Target, a bacterial phospholipid N-methyltransferase: MDKKKNNFLKEFFKERRTVGAIRPSSQSLAKKMLENVNFKNSDVIVEFGPGTGVFTRRIIEEMNPNASLYIFELHSPFYVKLQKEFENDERIQVINDSAADVRKYLKADGKKFADVIISSLPLTNFDRKLTMRILKSAEIALKPEGKYIQFQYSLNARKLLIKIFSSISIQFTANNLPPAFVYTCKKK

Starting binder: MTAEELLDFLDKMVIYYIMAGGTDKEVHRLFKKLMKLFNKLEAGDTSHQKEIEETRQKLYEKVFENQ

Co-folded model of the target and the binder:
Amino acid sequence: MDKKKNNFLKEFFKERRTVGAIRPSSQSLAKKMLENVNFKNSDVIVEFGPGTGVFTRRIIEEMNPNASLYIFELHSPFYVKLQKEFENDERIQVINDSAADVRKYLKADGKKFADVIISSLPLTNFDRKLTMRILKSAEIALKPEGKYIQFQYSLNARKLLIKIFSSISIQFTANNLPPAFVYTCKKK
Amino acid sequence: MTAEELLDFLDKMVIYYIMAGGTDKEVHRLFKKLMKLFNKLEAGDTSHQKEIEETRQKLYEKVFENQ
């Protein structure tokens, strides 16, 4: 309890307040993020902030052969690596631009809606204006009853998400410290 | 109790869940149960208010029983 507990608390609070770096995601988190996605009937899939691509590779394993995957990664080193990794898969576009512009890219490719959006963006680390632009753009891009699935390390993102989406459920994984929370949100 | 009030309580308990519930099965069970009840409440099911309050009190007592 003593020194180990105090160091753990210090690291935990640091993690919650300063998380802006891309972190490796566990297979358990990836499974939790994707367990409610109907990949068989999802033809337009969007991912925000894939980082090193742990969720991305799982999505690609599960997506149907005729689906399209649009990946928004603003961090240029991750973008370059992901673009090179997936350059030979015609289903996949890796986009080095803001997730707030998702509708522009879908429209340019002849897609009216996304069936599902999967996000690892650190929503609470952005300024409020940018966060709301991203969330509103995502909600508009989704088909009716489409899902926005967001991972965070805290429970305080609900206040932002409920302003945009009609219903929210939250699950967590206890496999890591700190635990990760998976928000599943439906379009209004 | 509103969904927002329950989630605010759970967010405050995350640190204590980690300190005790990472190895304490009862703290883990109670936290998990309250998360499930939150999801029901968020979906509009208000029929579990007594269970929510009882479970919330049990978690609070378990986290602070040796303080």
């Amino acid at each position: 309890m003593d020194k180990k507990k105090n160091n753990f608390l210090k690291e935990f609070f640091k993690e919650r307040r300063t998380v802006g770096a891309i972190r490796p995601s566990s297979q358990s988190l990836a499974k939790k993020m994707l367990e409610n996605v109907n990949f068989k009937n999802s033809d337009v899939i969007v991912e925000f902030g894939p980082g090193t691509g742990v969720f991305t590779r799982r999505i690609i394993e599960e997506m149907n052969p005729n689906a399209s995957l649009y990946i928004f990664e603003l961090h240029s080193p991750f973008y370059v690596k992901l673009q090179k990794e997936f350059e030979n898969d015609e289903r996949i576009q890796v986009i080095n631009d803001s997730a707030a512009d998702v509708r522009k890219y879908l429209k340019a490719d002849g897609k009216k809606f996304a069936d599902v959006i999967i996000s690892s963006l650190p929503l609470t680390n952005f300024d409020r204006k940018l966060t709301m632009r991203i969330l509103k753009s995502a909600e508009i891009a989704l088909k009716p009853e489409g899902k926005y699935i967001q991972f965070q390390y805290s429970l305080n993102a609900r206040k932002l998400l409920i302003k945009i989406f009609s219903s929210i459920s939250i699950q967590f994984t206890a496999n890591n410290l700190p635990p990760a929370f998976v928000y599943t949100c439906k379009k209004k | 109790m509103t969904a927002e009030e329950l989630l605010d309580f759970l967010d405050k308990m995350v640190i204590y869940y980690i300190m005790a519930g990472g190895t304490d099965k009862e703290v883990h069970r109670l936290f998990k149960k309250l998360m499930k009840l939150f999801n029901k409440l968020e979906a509009g099911d208000t029929s579990h208010q007594k269970e929510i309050e009882e479970t919330r009190q049990k978690l609070y007592e378990k986290v602070f029983e040796n303080q």

The site is largely hydrophobic. It spans the target's N-terminal helix (K5, F8, L9, F12, F13), a helical stretch carrying L155, R158 and K159, and the strand residues I168 to F172 and F181, with Y153 and L177 to P179 in nearby loops. The binder meets it with two helices. Helix 1 runs from L7 and D11, beside target L155, to I18 and M19 at the target's N-terminal helix. Helix 2 lays F31, M35 and F38 along target F172 and I170, while its E42 pairs with target R158. All structures and binding outcomes here are predictions, with no experimental measurement behind them.

The first mutant, I18T with F31V, is disfavored by the calculation. In the parent sequence, I18 rests against target F12, L177 and P178, and F31 against target F172 and F181. The mutant has no reliable pose. Both mutations remove nonpolar surface, a likely cost here, but their effects cannot be separated.

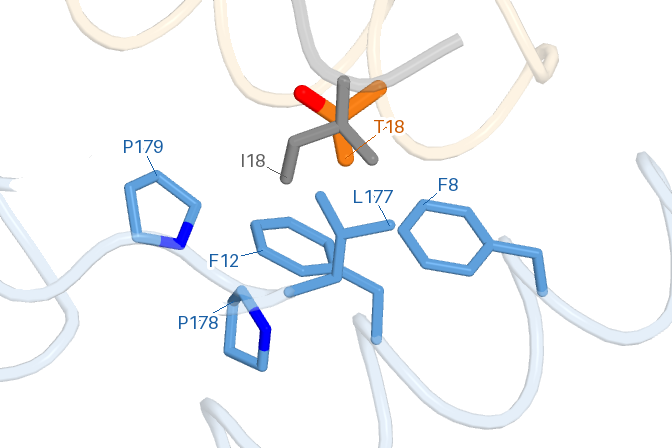
I18T overlaid on the parent pose near target F12, L177 and P178, with the old side chain gray, the new one orange and target residues blue. These views use one predicted model apiece and draw its polar contacts as dashes; the description keeps to bonds found in a majority of the models.

The calculation disfavors L7F. The binder's leucine fits against target L155, R158 and I170, and with phenylalanine the model no longer places the binder with confidence. Since both residues are hydrophobic, the difficulty may be the size and flat shape of the ring.

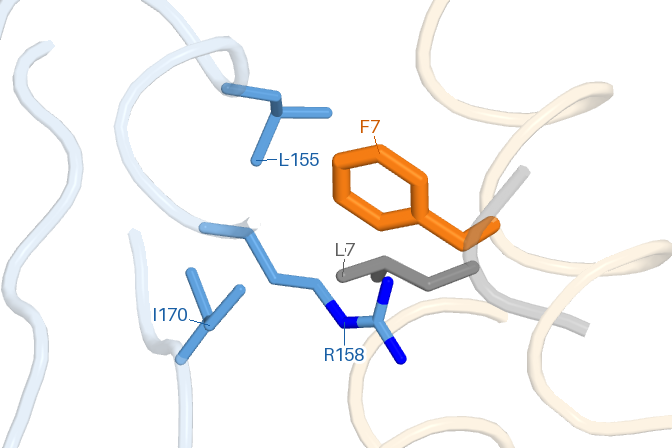
L7F with target L155, R158 and I170.

M19K is favored and becomes the parent sequence. The methionine on helix 1 touches target K5, whereas the lysine makes no persistent contact with the target. The contacts do not explain the gain, although a charged side chain may suit a partly exposed position.

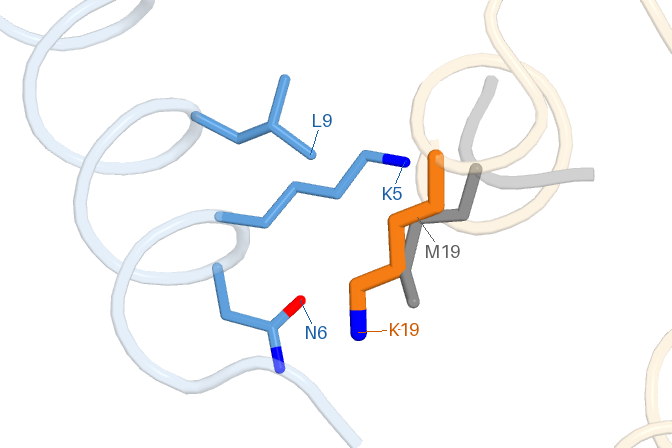
M19K beside target K5, N6 and L9.

L7K is strongly disfavored. The leucine's contacts with target L155, R158 and I170 give way to an uncertain pose. Lysine would bring a positive charge to a nonpolar contact close to target R158 and K159, which plausibly makes it a poor fit.

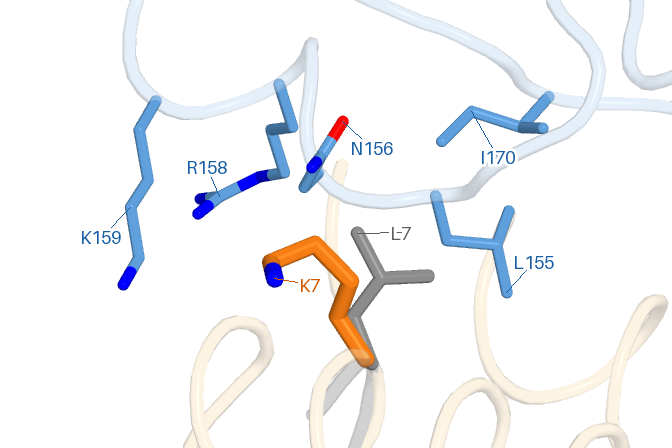
L7K overlaid on the parent pose, with target L155, R158, K159 and I170.

Together, E4Q and F38L are heavily disfavored by the calculation. Binder E4 only grazes target R158 and K159, while F38 on helix 2 lies against target R158 and I170. No dependable pose emerges for the mutant. Losing a negative charge near the basic pair could matter, as could losing the aromatic ring.

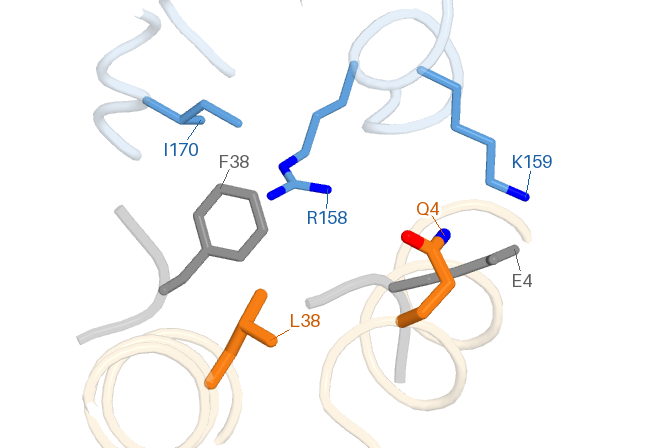
E4Q and F38L with target R158, K159 and I170.

The calculation is indifferent to Q67S. Neither glutamine nor serine at the binder's C-terminus keeps a contact with the target, and the parent sequence retains Q67.

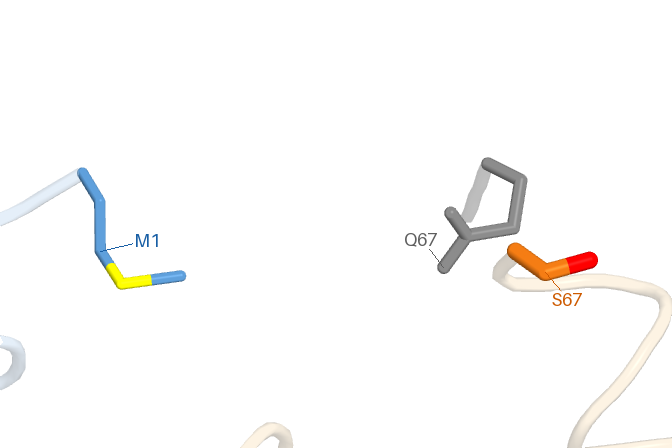
Q67S, with target M1 drawn.

V14F with H28N is strongly favored, and both mutations are carried forward. Binder V14 reaches only target F181, but F14 also reaches Y153, F172 and P179, a cluster of rings well suited to an aromatic partner. N28 keeps the contacts that histidine makes with target F172 and A174. Elsewhere, binder M35 gains target F181, L7 and N39 stop packing against target I170, and Y17 leaves target P179. Better filling by F14 is the likeliest source of the gain, though it is not tested apart from H28N.

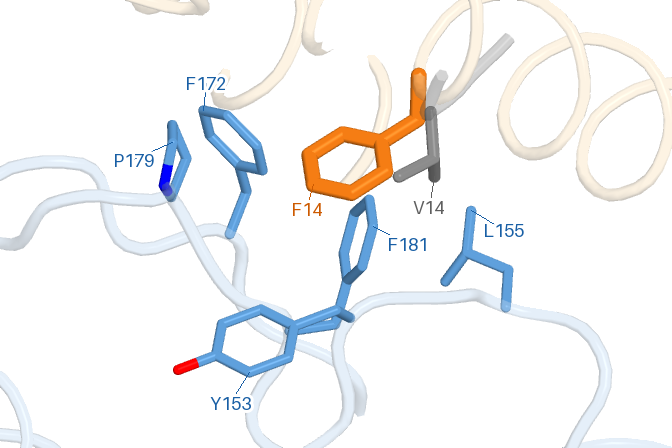
V14F among target Y153, F172, P179 and F181.

The mutant carrying M35L and N39Y is sharply disfavored. Binder M35 spans target L155, I170, F172 and F181, and leucine keeps only F172 and F181. Y39 retains the asparagine's hydrogen bond to the backbone of target I170, adds one to that of I168, and trades packing on S169 for I170. Binder D8 gains a salt bridge to target K159, but F38 loses target I170. The added polar contacts apparently fail to make up for thinner packing along helix 2.

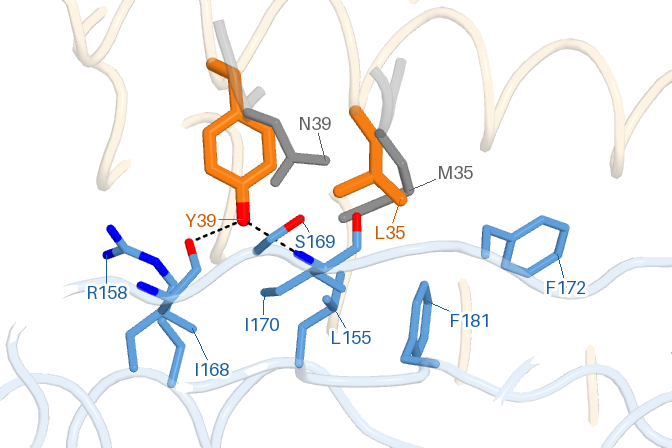
M35L and N39Y with target L155, I168, S169, I170, F172 and F181.

I18V is neither favored nor disfavored, so I18 stays. The isoleucine now touches target F12 and P179, and valine keeps only F12, while binder N39 loses its contact with target S169. A slightly smaller hydrophobic residue seems sufficient at this end of helix 1.

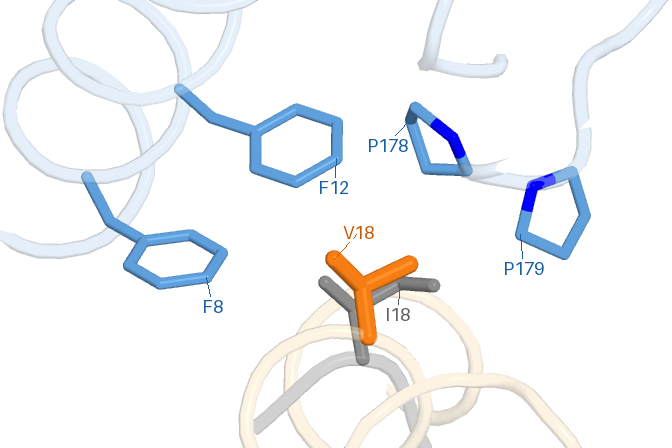
I18V near target F8, F12, P178 and P179.

The calculation strongly disfavors M35D with F38Y. The parent's M35 covers target L155, I170, F172 and F181, and its F38 meets target R158 and I170. The mutant cannot be placed reliably. Burying a carboxylate against this nonpolar patch is probably costly, though the new hydroxyl at position 38 may contribute.

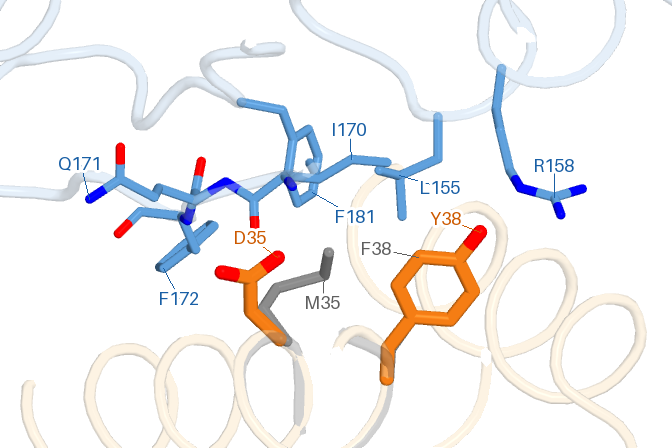
M35D and F38Y overlaid on the parent pose, with target L155, R158, I170, F172 and F181.

F14V combined with K19F is disfavored by a wide margin. Back at valine, binder position 14 keeps target F181 and gives up Y153, F172 and P179. F19 touches target F8, as K19 does in the current parent. Binder Y17 picks up target F172 and P179 and L7 regains target I170, while N28 loses target F172 and M35 loses target F181. This largely reverses the changes seen with V14F and supports a role for the ring at 14, although K19F may share the cost.

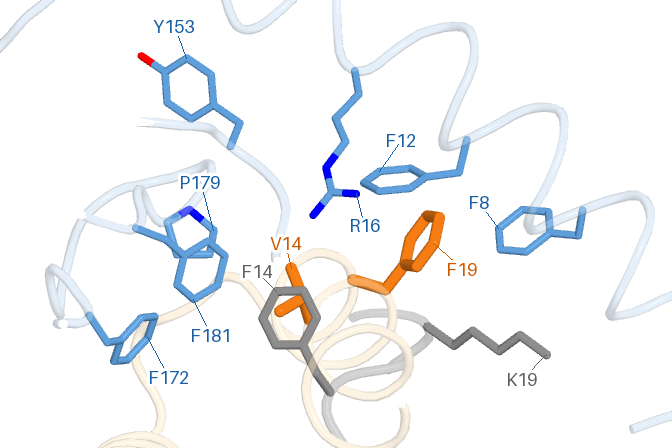
F14V and K19F with target F8, Y153, F172, P179 and F181.

Pairing M35Q with E42Y gives a strongly disfavored mutant. The pose becomes uncertain, so nothing can be said of new contacts. Glutamine puts a polar amide where binder M35 covers the hydrophobic patch around target I170 and F172, and tyrosine cannot replace the salt bridge from E42 to target R158. Either change could be responsible.

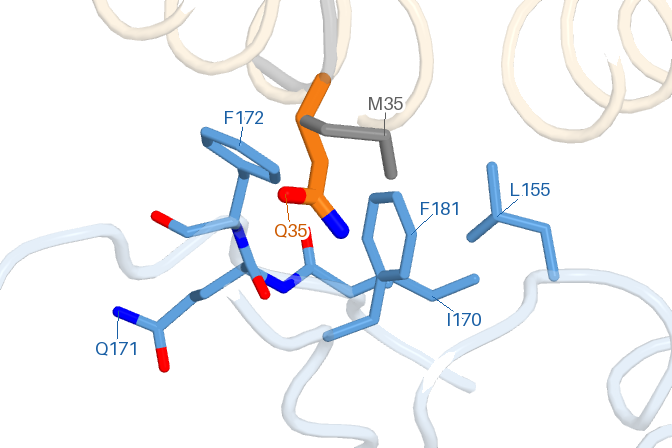
M35Q overlaid on the parent pose, with target L155, I170, F172 and F181.

L7S with F14W is also heavily disfavored. The parent's L7 lies against target L155 and R158, and its F14 sits among target Y153, F172, P179 and F181, but the mutant settles into no clear pose. Serine offers little packing surface and tryptophan may be too bulky, though this pair cannot show whether tryptophan alone would be tolerated.

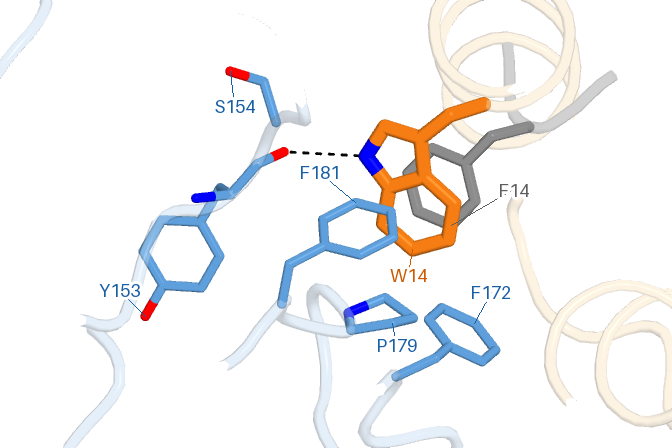
F14W with target Y153, F172, P179 and F181.

The calculation weighs heavily against F14A with F31Q. Both binder phenylalanines contact target F172 and F181, and F14 also reaches Y153 and P179. Without them the binding mode is unresolved, as might be expected when two rings on an aromatic patch give way to a methyl group and an amide.

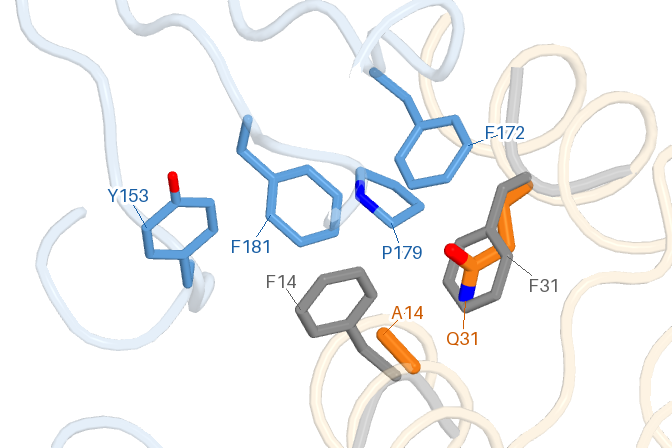
F14A and F31Q overlaid on the parent pose, with target Y153, F172, P179 and F181.

L7M with D11A is strongly disfavored. M7 preserves the leucine's contacts with target L155 and R158. A11 still touches target L155, but loses the aspartate's hydrogen bond to that residue's backbone and its salt bridge to target K5. Binder E4 gains a salt bridge to target R158, and F38 loses target I170. The missing polar contacts of D11 are the most apparent explanation, although methionine may also fit less well than leucine.

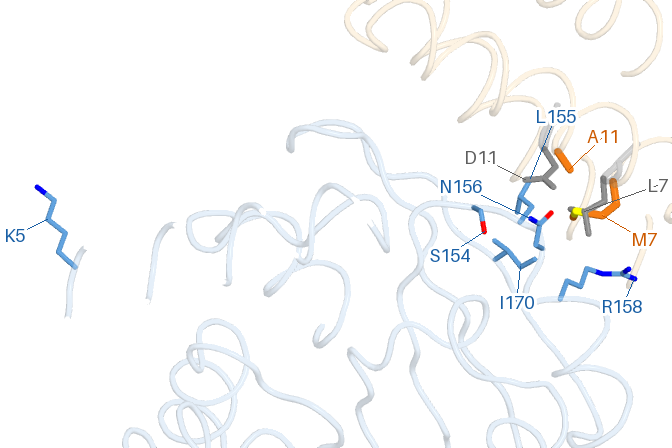
L7M and D11A with target K5, S154, L155 and R158.

M35V with E42D is favored by the calculation, and the pair enters the parent sequence. V35 gives up the methionine's contact with target L155, keeps I170, F172 and F181, and adds Q171. D42 holds the same salt bridge to target R158 as glutamate. Binder I18 gains target F13, and N39 packs on target I170 again. The two shorter side chains may let helix 2 sit more snugly on the strand, but neither can be credited alone. Unlike L35 in the earlier mutant, V35 keeps hold of target I170.

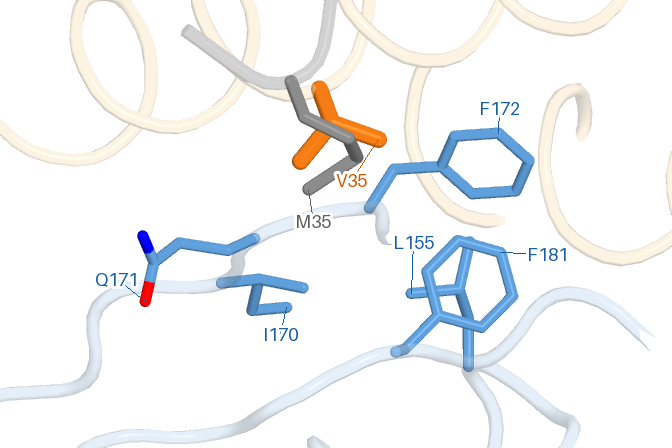
M35V with target L155, I170, Q171, F172 and F181.

L7H together with N39F is markedly disfavored. In the parent sequence, L7 contacts target L155 and R158, while N39 lies on target S169 and I170 and hydrogen-bonds to the I170 backbone. The mutant yields no trustworthy pose. Phenylalanine has no side-chain group to form such a bond, and histidine puts a polar ring where an aliphatic chain seems to fit.

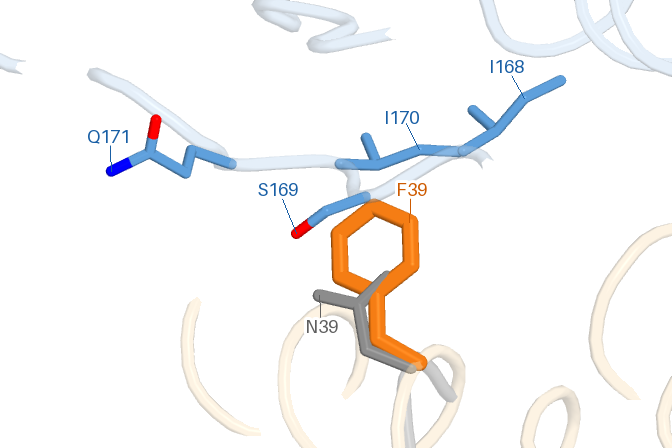
N39F overlaid on the parent pose, with target I168, S169, I170 and Q171.

The best design carries V14F, M19K, H28N, M35V and E42D. It is strongly favored over the starting binder, and its predicted interface is confident.

Final sequence: MTAEELLDFLDKMFIYYIKAGGTDKEVNRLFKKLVKLFNKLDAGDTSHQKEIEETRQKLYEKVFENQ

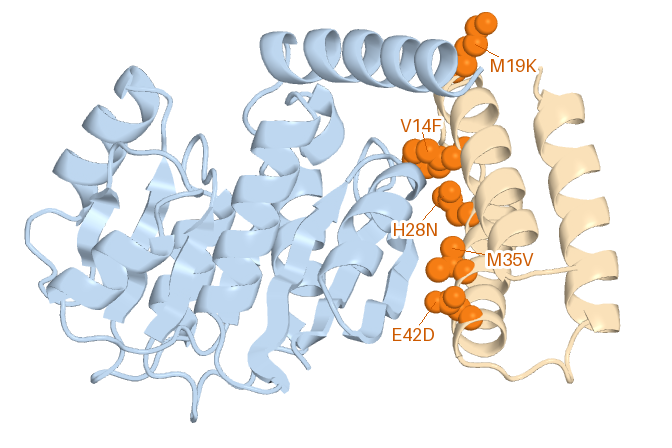
The whole final complex, with the target pale blue, the binder pale orange and the side chains that differ from the start as orange spheres.

The predictions favor a binder that covers the target's aromatic patch with well-fitted hydrophobic side chains. Phenylalanine at binder position 14 fills the space among target Y153, F172, P179 and F181, with F31 alongside on F172. A compact nonpolar residue, valine, at 35 and phenylalanine at 38 cover the strand around target I170. Leucine at 7 is preferred against target L155 and R158, and isoleucine or valine serves at 18 against target F12.

Around this core, the favored design places acidic D8, D11 and D42 opposite target K159, K5 and R158, respectively. Binder D11 and N39 also hydrogen-bond to the target backbone at L155 and I170. Lysine is preferred to methionine at binder position 19, and the C-terminal residue appears to matter little.

The predictions argue most directly against phenylalanine or lysine at binder position 7. With less certainty, because the mutations come in pairs, they also argue against shrinking F14 or F31, replacing F38, putting a polar or charged residue at 35, removing the carboxylate at 11 or 42, and placing an aromatic ring at 39.